Designing a nanobody against an Aha1-like protein from Tessaracoccus

The target was a Tessaracoccus protein containing an activator of Hsp90 ATPase homologue 1/2-like C-terminal domain. The sequence used may be just one domain of it.

Target sequence: MQTADPAADLTNLEVSLAVHKPLADVWSALMTPPGNEALLGTGGRLGSKGDDWRATDGSYGVTRSFHPMEQIRFSWHADGEAPRTVVDLRLSDQDGHTRLDLAQDRLPVDADLDALSSHWEDALTRLADLA

The site lay across strands bearing the target's Asp52, Tyr60, Val62 and Arg64, bordered by loops carrying Lys49, Glu81 and Arg84. The binder was a nanobody of 117 residues, with three binding loops, CDR1 to CDR3, on a supporting framework. Both chains are numbered sequentially, without an antibody numbering scheme.

Starting design: QVQLVESGGGLVQSGDSLRLSCTASGRIFRLVERGWYRQAPGKRRELVADILSSGSTIYADSVKGRFTISRDNTKDTVYLQMNSLKPEDTAVYYCNASYLGSPEEYWGKGTQVTVSS

Structure prediction before any mutation:
Amino acid sequence: MQTADPAADLTNLEVSLAVHKPLADVWSALMTPPGNEALLGTGGRLGSKGDDWRATDGSYGVTRSFHPMEQIRFSWHADGEAPRTVVDLRLSDQDGHTRLDLAQDRLPVDADLDALSSHWEDALTRLADLA
Amino acid sequence: QVQLVESGGGLVQSGDSLRLSCTASGRIFRLVERGWYRQAPGKRRELVADILSSGSTIYADSVKGRFTISRDNTKDTVYLQMNSLKPEDTAVYYCNASYLGSPEEYWGKGTQVTVSS
Repeated sequence: MQTADPAADLTNLEVSLAVHKPLADVWSALMTPPGNEALLGTGGRLGSKGDDWRATDGSYGVTRSFHPMEQIRFSWHADGEAPRTVVDLRLSDQDGHTRLDLAQDRLPVDADLDALSSHWEDALTRLADLA
Repeated sequence: QVQLVESGGGLVQSGDSLRLSCTASGRIFRLVERGWYRQAPGKRRELVADILSSGSTIYADSVKGRFTISRDNTKDTVYLQMNSLKPEDTAVYYCNASYLGSPEEYWGKGTQVTVSS
């Protein structure tokens, strides 16, 4: 919580992507170094729970939970001046294909939601292209 | 639960140094990020420095080269060494920690730092 009233001073975003590839294939791609970098940026590595990374674009984070083929949660800072946010990526099976649902919580109310949504949409698209 | 207690704030003059301490107690073995934020009157709380479980440190541009975050795991304490203080550093400083596997964050009650000209 970054302010006196967190509910009044925080917002969130959600983006989704349908991937015409099996869930196991998308998960396997995500778990490779190129897949980690598709999601987190160059230099990003999920590692194990509690591991941290710093991407070359100045973003950084910590892997917080890790449930194979279901969910990845990590903290994420856009740069060294940005407060902590929490990103939750969920994977689910949709008739033999994959649905990706990403939520970013704890955003400042003045965050550029369009830019952040585009950022994560691009990340999910890169991941889908690798699978 | 986790409690965070800050200490070391006070009134100092421009150019002085000050060291803040943040001691954690409770269920502390799952903390993964420890940081310092500050809030000046009429401004939103901003990140000052962060220390990650690996020991990696991150600083806001406005404090780079002047402030140093460090950690003593034997005392469950995180420090913020503030050198070459300026009036614009005047704020309430809050320590922060995040918990592994949960979106929960923990905050201290804050300690006032006032830098006079």

Every complex was modelled, and every binding outcome was a prediction rather than a measurement. Each variant was made from the best design so far, the incumbent, and compared with it.

The first variant changed Ile58 to Asp in CDR2, where the isoleucine packed against the target's Arg54, Tyr60 and Gly80. It was a far poorer predicted binder and was discarded. The model could not place it reliably. Aspartate is short and costly to shield from water, so it probably made a poor substitute for a nonpolar contact, even with an arginine nearby.

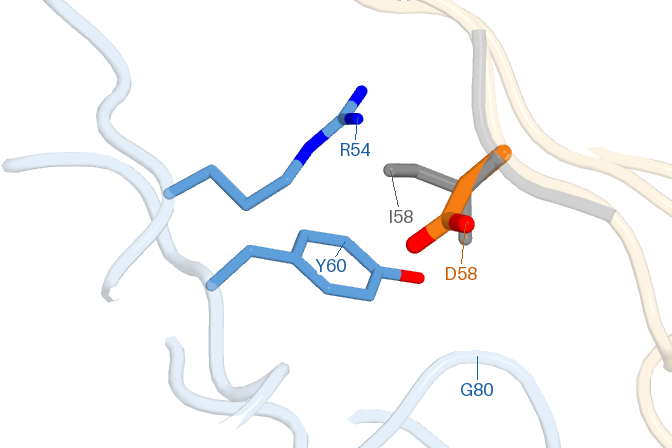
Ile58 to Asp, laid onto the incumbent's pose, with the old side chain gray, the new one orange and the target's Arg54, Tyr60 and Gly80 blue. Here and below, any dashes link polar atoms that lie close in one sampled model; some don't hold up in repeat predictions, and the text doesn't count them.

In CDR3, Leu100 rested against the target's Lys49 and Arg64. Changing Leu100 to Trp lowered predicted affinity, so leucine stayed. Tryptophan kept the packing on Lys49 but not on Arg64. The long stems of lysine and arginine offer nonpolar surface, but a broad, rigid ring may have fitted it less well.

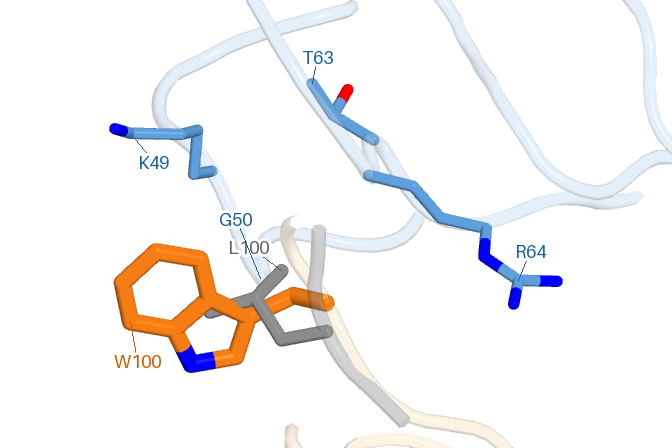
Leu100 to Trp, with the target's Lys49, Gly50 and Arg64.

Another edit at that contact, Leu100 to Ile, altered branching without altering size. Predicted binding was about the same, and the incumbent stood. Isoleucine lay against the target's Lys49 and Gly50. It too had left Arg64, so that loss alone was unlikely to explain the tryptophan result.

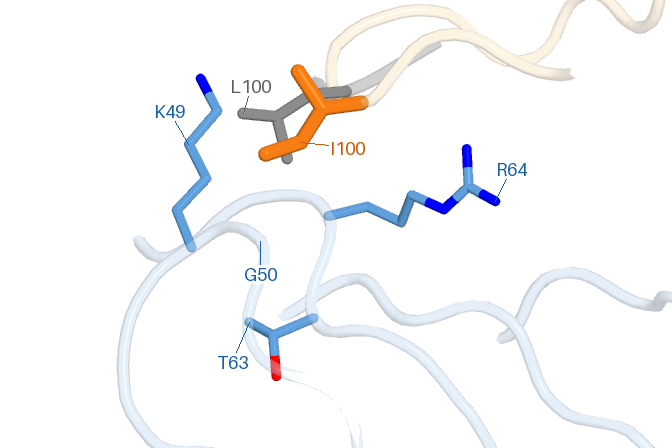
Leu100 to Ile, with the target's Lys49, Gly50 and Arg64.

One variant combined Arg30 to Leu and Glu33 to Asp in CDR1 with Ile58 to Pro and Tyr59 to Phe in CDR2. Arg30 had sat near the target's like-charged Lys49. Glu33 had packed on the target's Val62 and Arg84, hydrogen-bonded to Ser75 and His77, and formed a salt bridge with Arg84. Ile58 had its nonpolar contacts, and Tyr59 grazed the target's Gly80. Predicted affinity was essentially unchanged, and none of the edits was kept.

Asp33 formed salt bridges with the target's Arg64 and Arg84, and Pro58 still packed on Arg54 and Tyr60. Leu30 found no stable partner, and Phe59 stayed peripheral. Retaining an acid at 33 and a nonpolar residue at 58 may have sufficed, although gains and losses could also have cancelled.

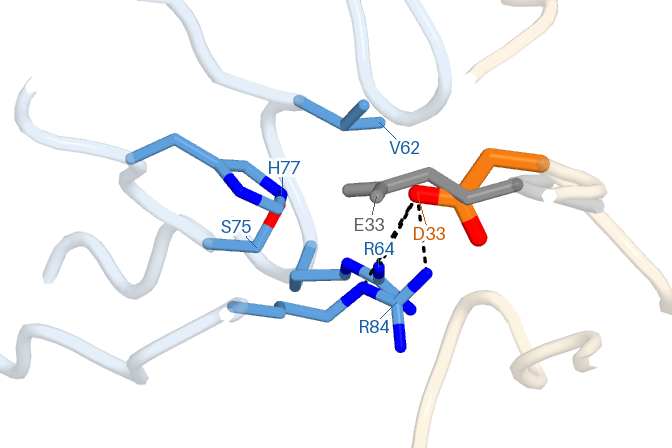
Glu33 to Asp, with the target's Val62, Arg64, Ser75, His77 and Arg84.

Next came Ser54 to Gly and Ile58 to Met in CDR2, with Gly101 to Phe and Pro103 to Gly in CDR3. Ser54 had hydrogen-bonded to the target's Asp52, and Ile58 had lain on Arg54, Tyr60 and Gly80. Both CDR3 residues had brushed the target's Arg64, and Gly101 also Arg73. The set was predicted to impair binding and was dropped.

Gly54 made a backbone bond to the target's Gly50 in place of the bonds to Asp52. Met58 retained the target's Arg54 and Tyr60, Phe101 reached Lys49 and Arg73, and Gly103 made little contact. Losing the serine hydroxyl could have mattered, but no edit was isolated.

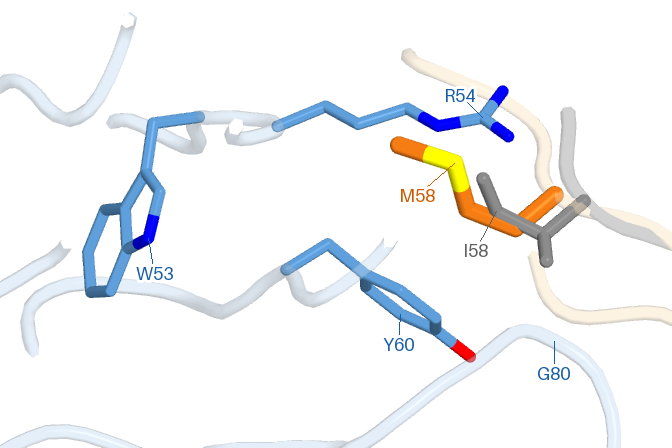
Ile58 to Met, with the target's Arg54, Tyr60 and Gly80.

Leu52, in CDR2, packed against the target's Asp52 and Tyr60. With Leu52 to Lys, predicted affinity was much lower, and the incumbent remained. No dependable binding pose emerged. Pairing lysine with the aspartate looks plausible on paper, but this position seemed to need a close nonpolar fit.

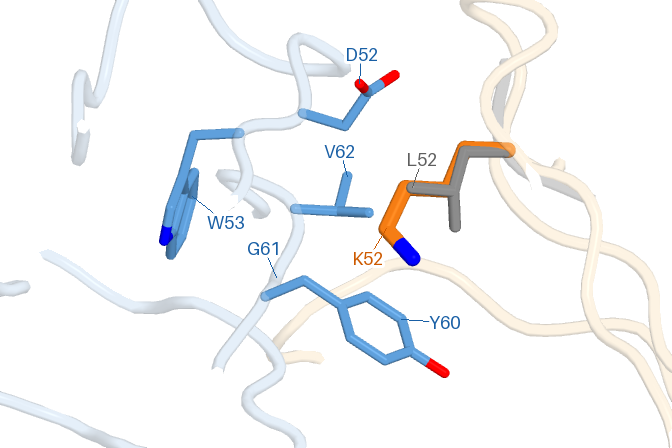
Leu52 to Lys, laid onto the incumbent's pose, with the target's Asp52, Tyr60 and Val62.

Glu33 to Arg reversed the charge of the residue that bonded to the target's Ser75, His77 and Arg84. This was predicted to impair binding severely and was not adopted. The complex could not be modelled with confidence. A longer, positive side chain would probably have faced repulsion from the target's Arg84 and Arg64.

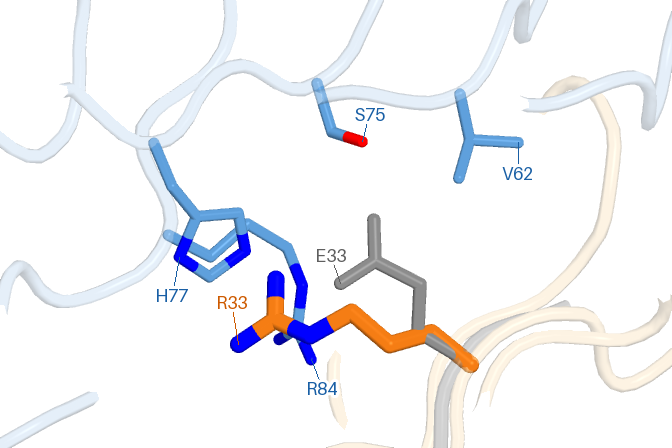
Glu33 to Arg, laid onto the incumbent's pose, with the target's Val62, Ser75, His77 and Arg84.

A further variant joined Asp50 to Glu, Leu52 to Pro and Ile58 to Asp in CDR2 with Ser98 to Arg in CDR3. The three CDR2 residues had all touched the target's Tyr60, Asp50 through a hydrogen bond. Ser98 had hydrogen-bonded to the target's Arg64 and packed on Arg84. The result was a much poorer predicted binder and was set aside. It had no reliable pose. Aspartate at 58 had been very damaging alone, so little could be learned about the other edits.

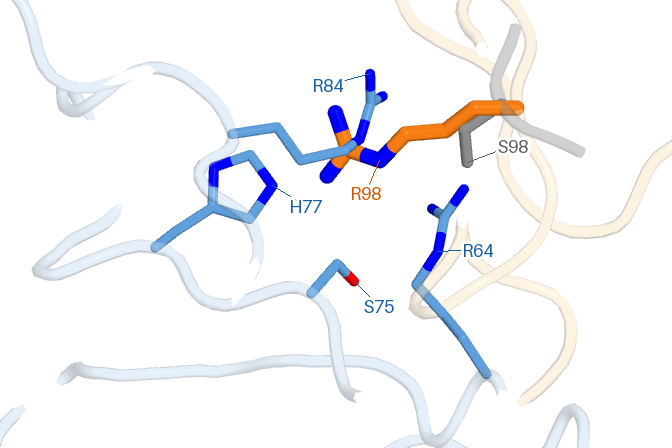
Ser98 to Arg, laid onto the incumbent's pose, with the target's Arg64, Ser75, His77 and Arg84.

Leu52 to Trp enlarged the side chain lying on the target's Asp52 and Tyr60. Predicted affinity fell sharply, and leucine was retained. The model found no convincing placement, perhaps because the double ring was too large for the space.

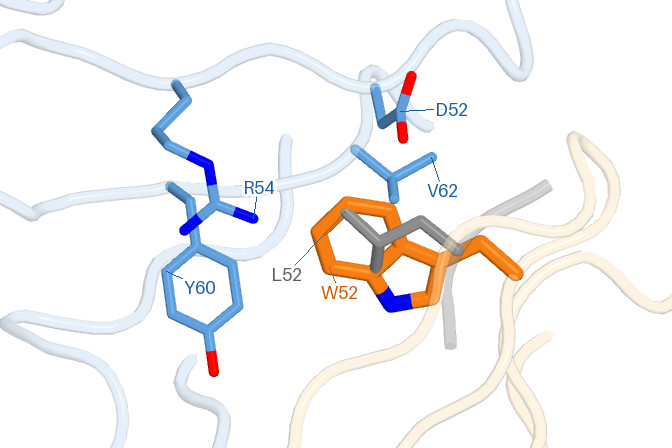
Leu52 to Trp, with the target's Asp52, Arg54, Tyr60 and Val62.

Leu52 to Ala shrank the same side chain to a methyl group. This too was a far poorer predicted binder and was discarded. Its pose was uncertain, but alanine probably could not reach the surface that leucine covered. Being nonpolar was apparently not enough.

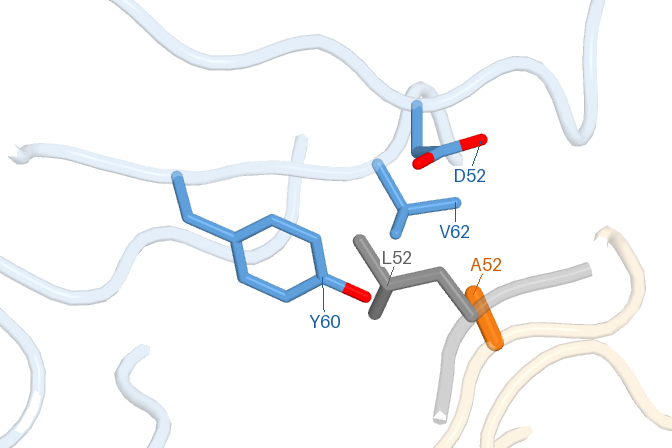
Leu52 to Ala, with the target's Asp52, Tyr60 and Val62.

The next variant carried Ser54 to Arg and Ser56 to Tyr in CDR2, with Gly101 to Tyr and Glu105 to His in CDR3. Ser54 had bonded to the target's Asp52, which Ser56 only skimmed. Gly101 had lain lightly against the target's Arg64 and Arg73, and Glu105 had formed salt bridges with Arg84 and Arg106. Predicted affinity was lower, and the incumbent held.

The binder's new Arg54 paired with the target's Asp51, Tyr56 bonded to the target's Arg54, and Tyr101 to its Lys49. His105 still touched the target's Arg84 and Arg106, but without salt bridges. Removing that acid may have outweighed the new bonds, though the edits could not be separated.

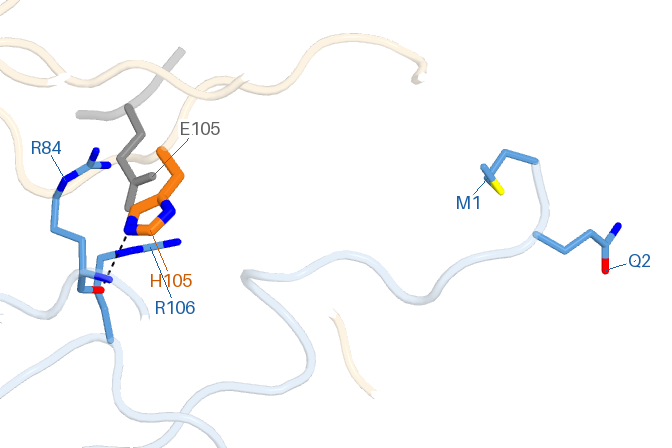
Glu105 to His, with the target's Arg84 and Arg106.

Leu52 to Phe offered a single aromatic ring to the target's Asp52 and Tyr60. It was predicted to impair binding greatly and was not kept. Phenylalanine packed on both residues and also on the target's Val62, while the binder's Ser54 lost its backbone bond to Asp52. The contacts hardly explained so large a drop, but with the other replacements they suggested that leucine's particular size and shape mattered.

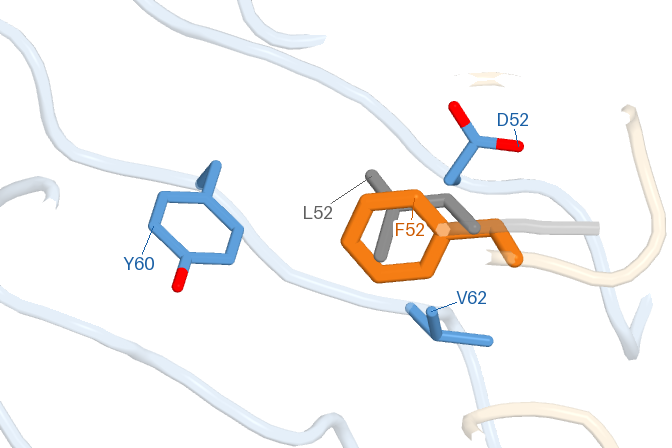
Leu52 to Phe, with the target's Asp52, Tyr60 and Val62.

Leu100 to Phe put the same ring at the contact with the target's Lys49 and Arg64. The variant was a poorer predicted binder, leaving the incumbent in place. Phenylalanine packed on the target's Lys49 and Gly50, and the binder's Glu33 lost its packing on Val62. Isoleucine had touched the same pair without penalty, so aromatic bulk was the likelier problem.

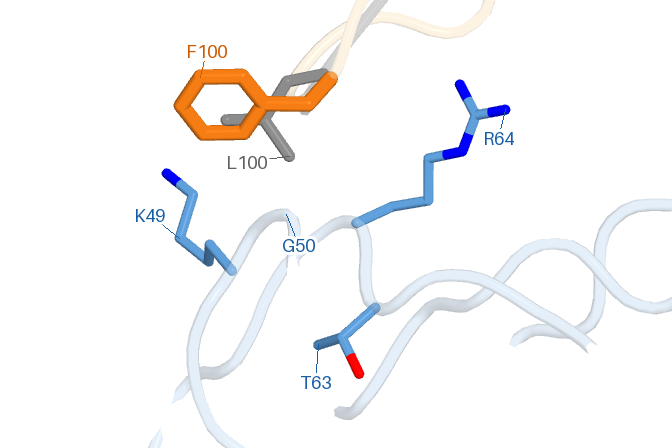
Leu100 to Phe, with the target's Lys49, Gly50 and Arg64.

Glu33 to Ser was then combined with Ser56 to Tyr, Ile58 to Glu and Tyr59 to Ile. Glu33 had paired with the target's Arg84 and Ile58 had packed by Tyr60, whereas Ser56 and Tyr59 made only glancing contact. Predicted affinity was far lower, and the edits were dropped. No trustworthy pose was obtained. Either removing the acid at 33 or introducing one at 58 could have been responsible.

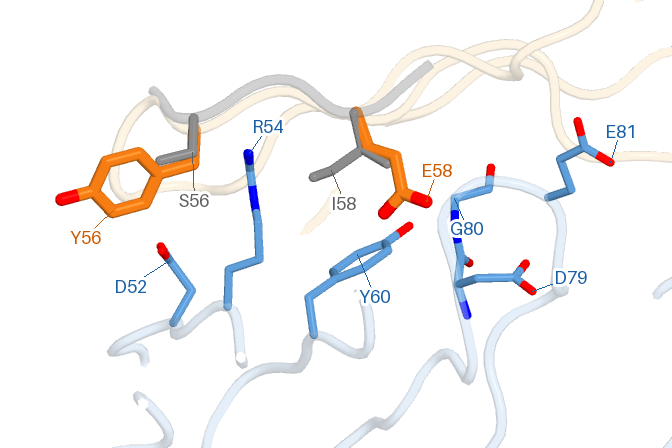
Ile58 to Glu and Ser56 to Tyr, laid onto the incumbent's pose, with the target's Asp52, Arg54, Tyr60 and Gly80.

Ser98 to Gly removed the CDR3 side chain that hydrogen-bonded to the target's Arg64 and packed on Arg84. The edit was predicted to improve binding, and this variant became the incumbent.

Glycine itself scarcely touched either arginine, but its surroundings shifted. The binder's Glu33 and Tyr37 gained backbone-involving hydrogen bonds with the target's Arg84, and framework Arg45 packed on Pro6. Some bonds were lost, including that from Glu33 to the target's His77 and that from Glu105 to Arg106. Both glutamates formed salt bridges with the target's Arg64 and Arg84 in this model. Removing the serine may have given those arginines room to settle against the binder's acids.

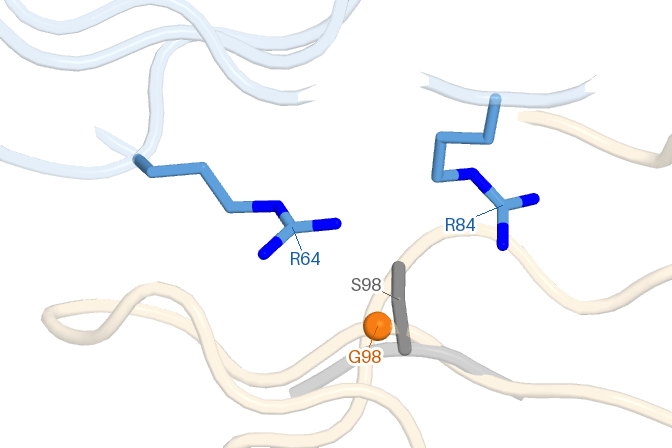
Ser98 to Gly, with the target's Arg64 and Arg84.

On this background, Glu33 to Ser was tried alone. The glutamate had paired with the target's Arg64 and Arg84, bonded to Ser75 and packed on Val62. Predicted affinity dropped steeply, so glutamate stayed. Serine made only faint contact with the target's Val62 and Arg84. Together with the aspartate and arginine variants, this pointed to a need for negative charge here.

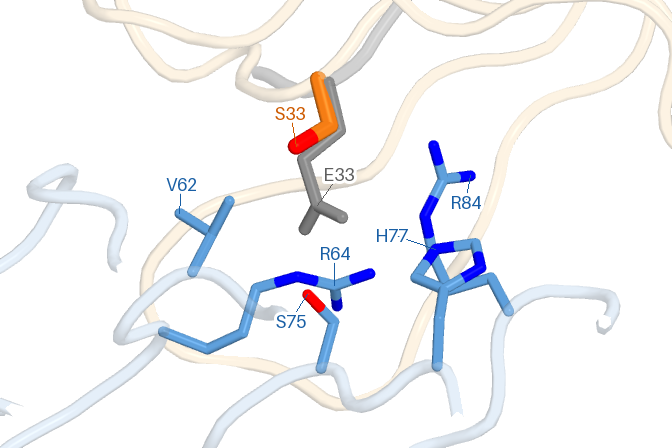
Glu33 to Ser, with the target's Val62, Arg64, Ser75 and Arg84.

Ser102 to Asp changed a CDR3 residue that met the target's Arg64 through a backbone hydrogen bond. Predicted binding held about level, and the edit was not carried forward. Aspartate kept that bond but formed no salt bridge, which probably explained why the added charge mattered so little.

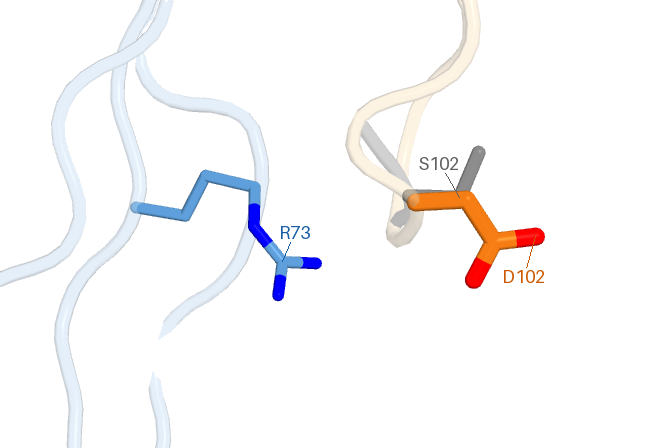
Ser102 to Asp, with the target's Arg73.

Another variant paired Ser53 to Thr in CDR2 with Ser102 to Glu, Pro103 to Ile and Glu105 to Asp in CDR3. Ser53 had bonded to the backbone of the target's Gly50, Ser102 had bonded to Arg64, and Pro103 had packed on Arg73. Glu105 had bridged to the target's Arg64 and Arg84 and lain against Arg106. The variant was a better predicted binder and replaced the incumbent.

Thr53 kept its bond and added packing on the target's Gly50. Glu102 preserved the backbone bond, and Asp105 the salt bridges. Ile103 packed on the target's Arg73, Val86, Asp105 and Arg106, and its backbone bonded to Arg64. This broader contact was a plausible source of the gain, but none of these edits was tested alone.

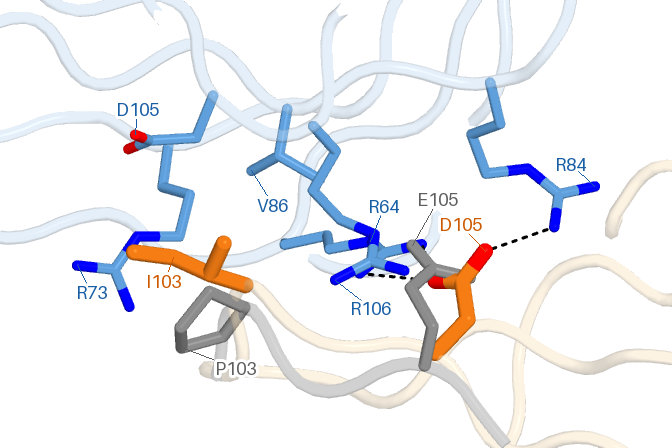
Pro103 to Ile and Glu105 to Asp, with the target's Arg64, Arg73, Arg84, Val86, Asp105 and Arg106.

That variant was the best design overall, with a confidently modelled interface and far higher predicted affinity than the start. It carried Ser53 to Thr, Ser98 to Gly, Ser102 to Glu, Pro103 to Ile and Glu105 to Asp.

Final design: QVQLVESGGGLVQSGDSLRLSCTASGRIFRLVERGWYRQAPGKRRELVADILTSGSTIYADSVKGRFTISRDNTKDTVYLQMNSLKPEDTAVYYCNAGYLGEIEDYWGKGTQVTVSS

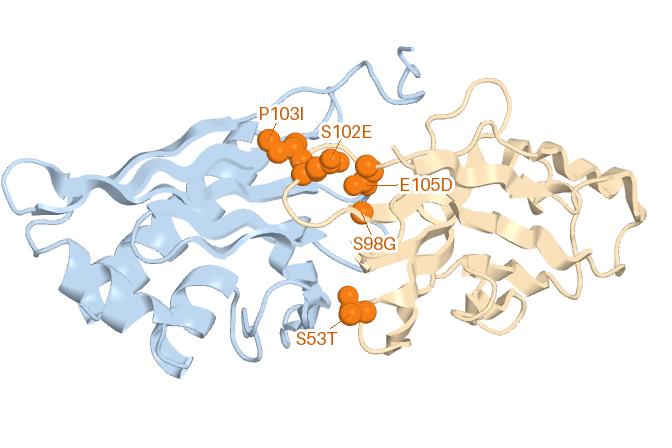
The whole final complex, with the target pale blue, the binder pale orange and the side chains that differ from the start as orange spheres.

The predictions favored a binder that met the target's Arg64 and Arg84 with acids. The evidence was strongest at binder position 33, while Asp50 and Asp105 also formed salt bridges in that region. Glycine was preferred to serine at 98, and the CDR3 backbone from 101 to 103 bonded to the target's Arg64. Around the target's Tyr60, the predictions favored leucine at binder position 52 and a nonpolar residue such as isoleucine at 58. Leucine or isoleucine suited 100, beside the target's Lys49. Thr53 and Ile103 added packing, though their support came only from a combined variant.

The predictions disfavored losing or reversing the charge at binder position 33, placing an acid at 58, putting an aromatic ring at 100, and making the leucine at 52 smaller, aromatic or charged.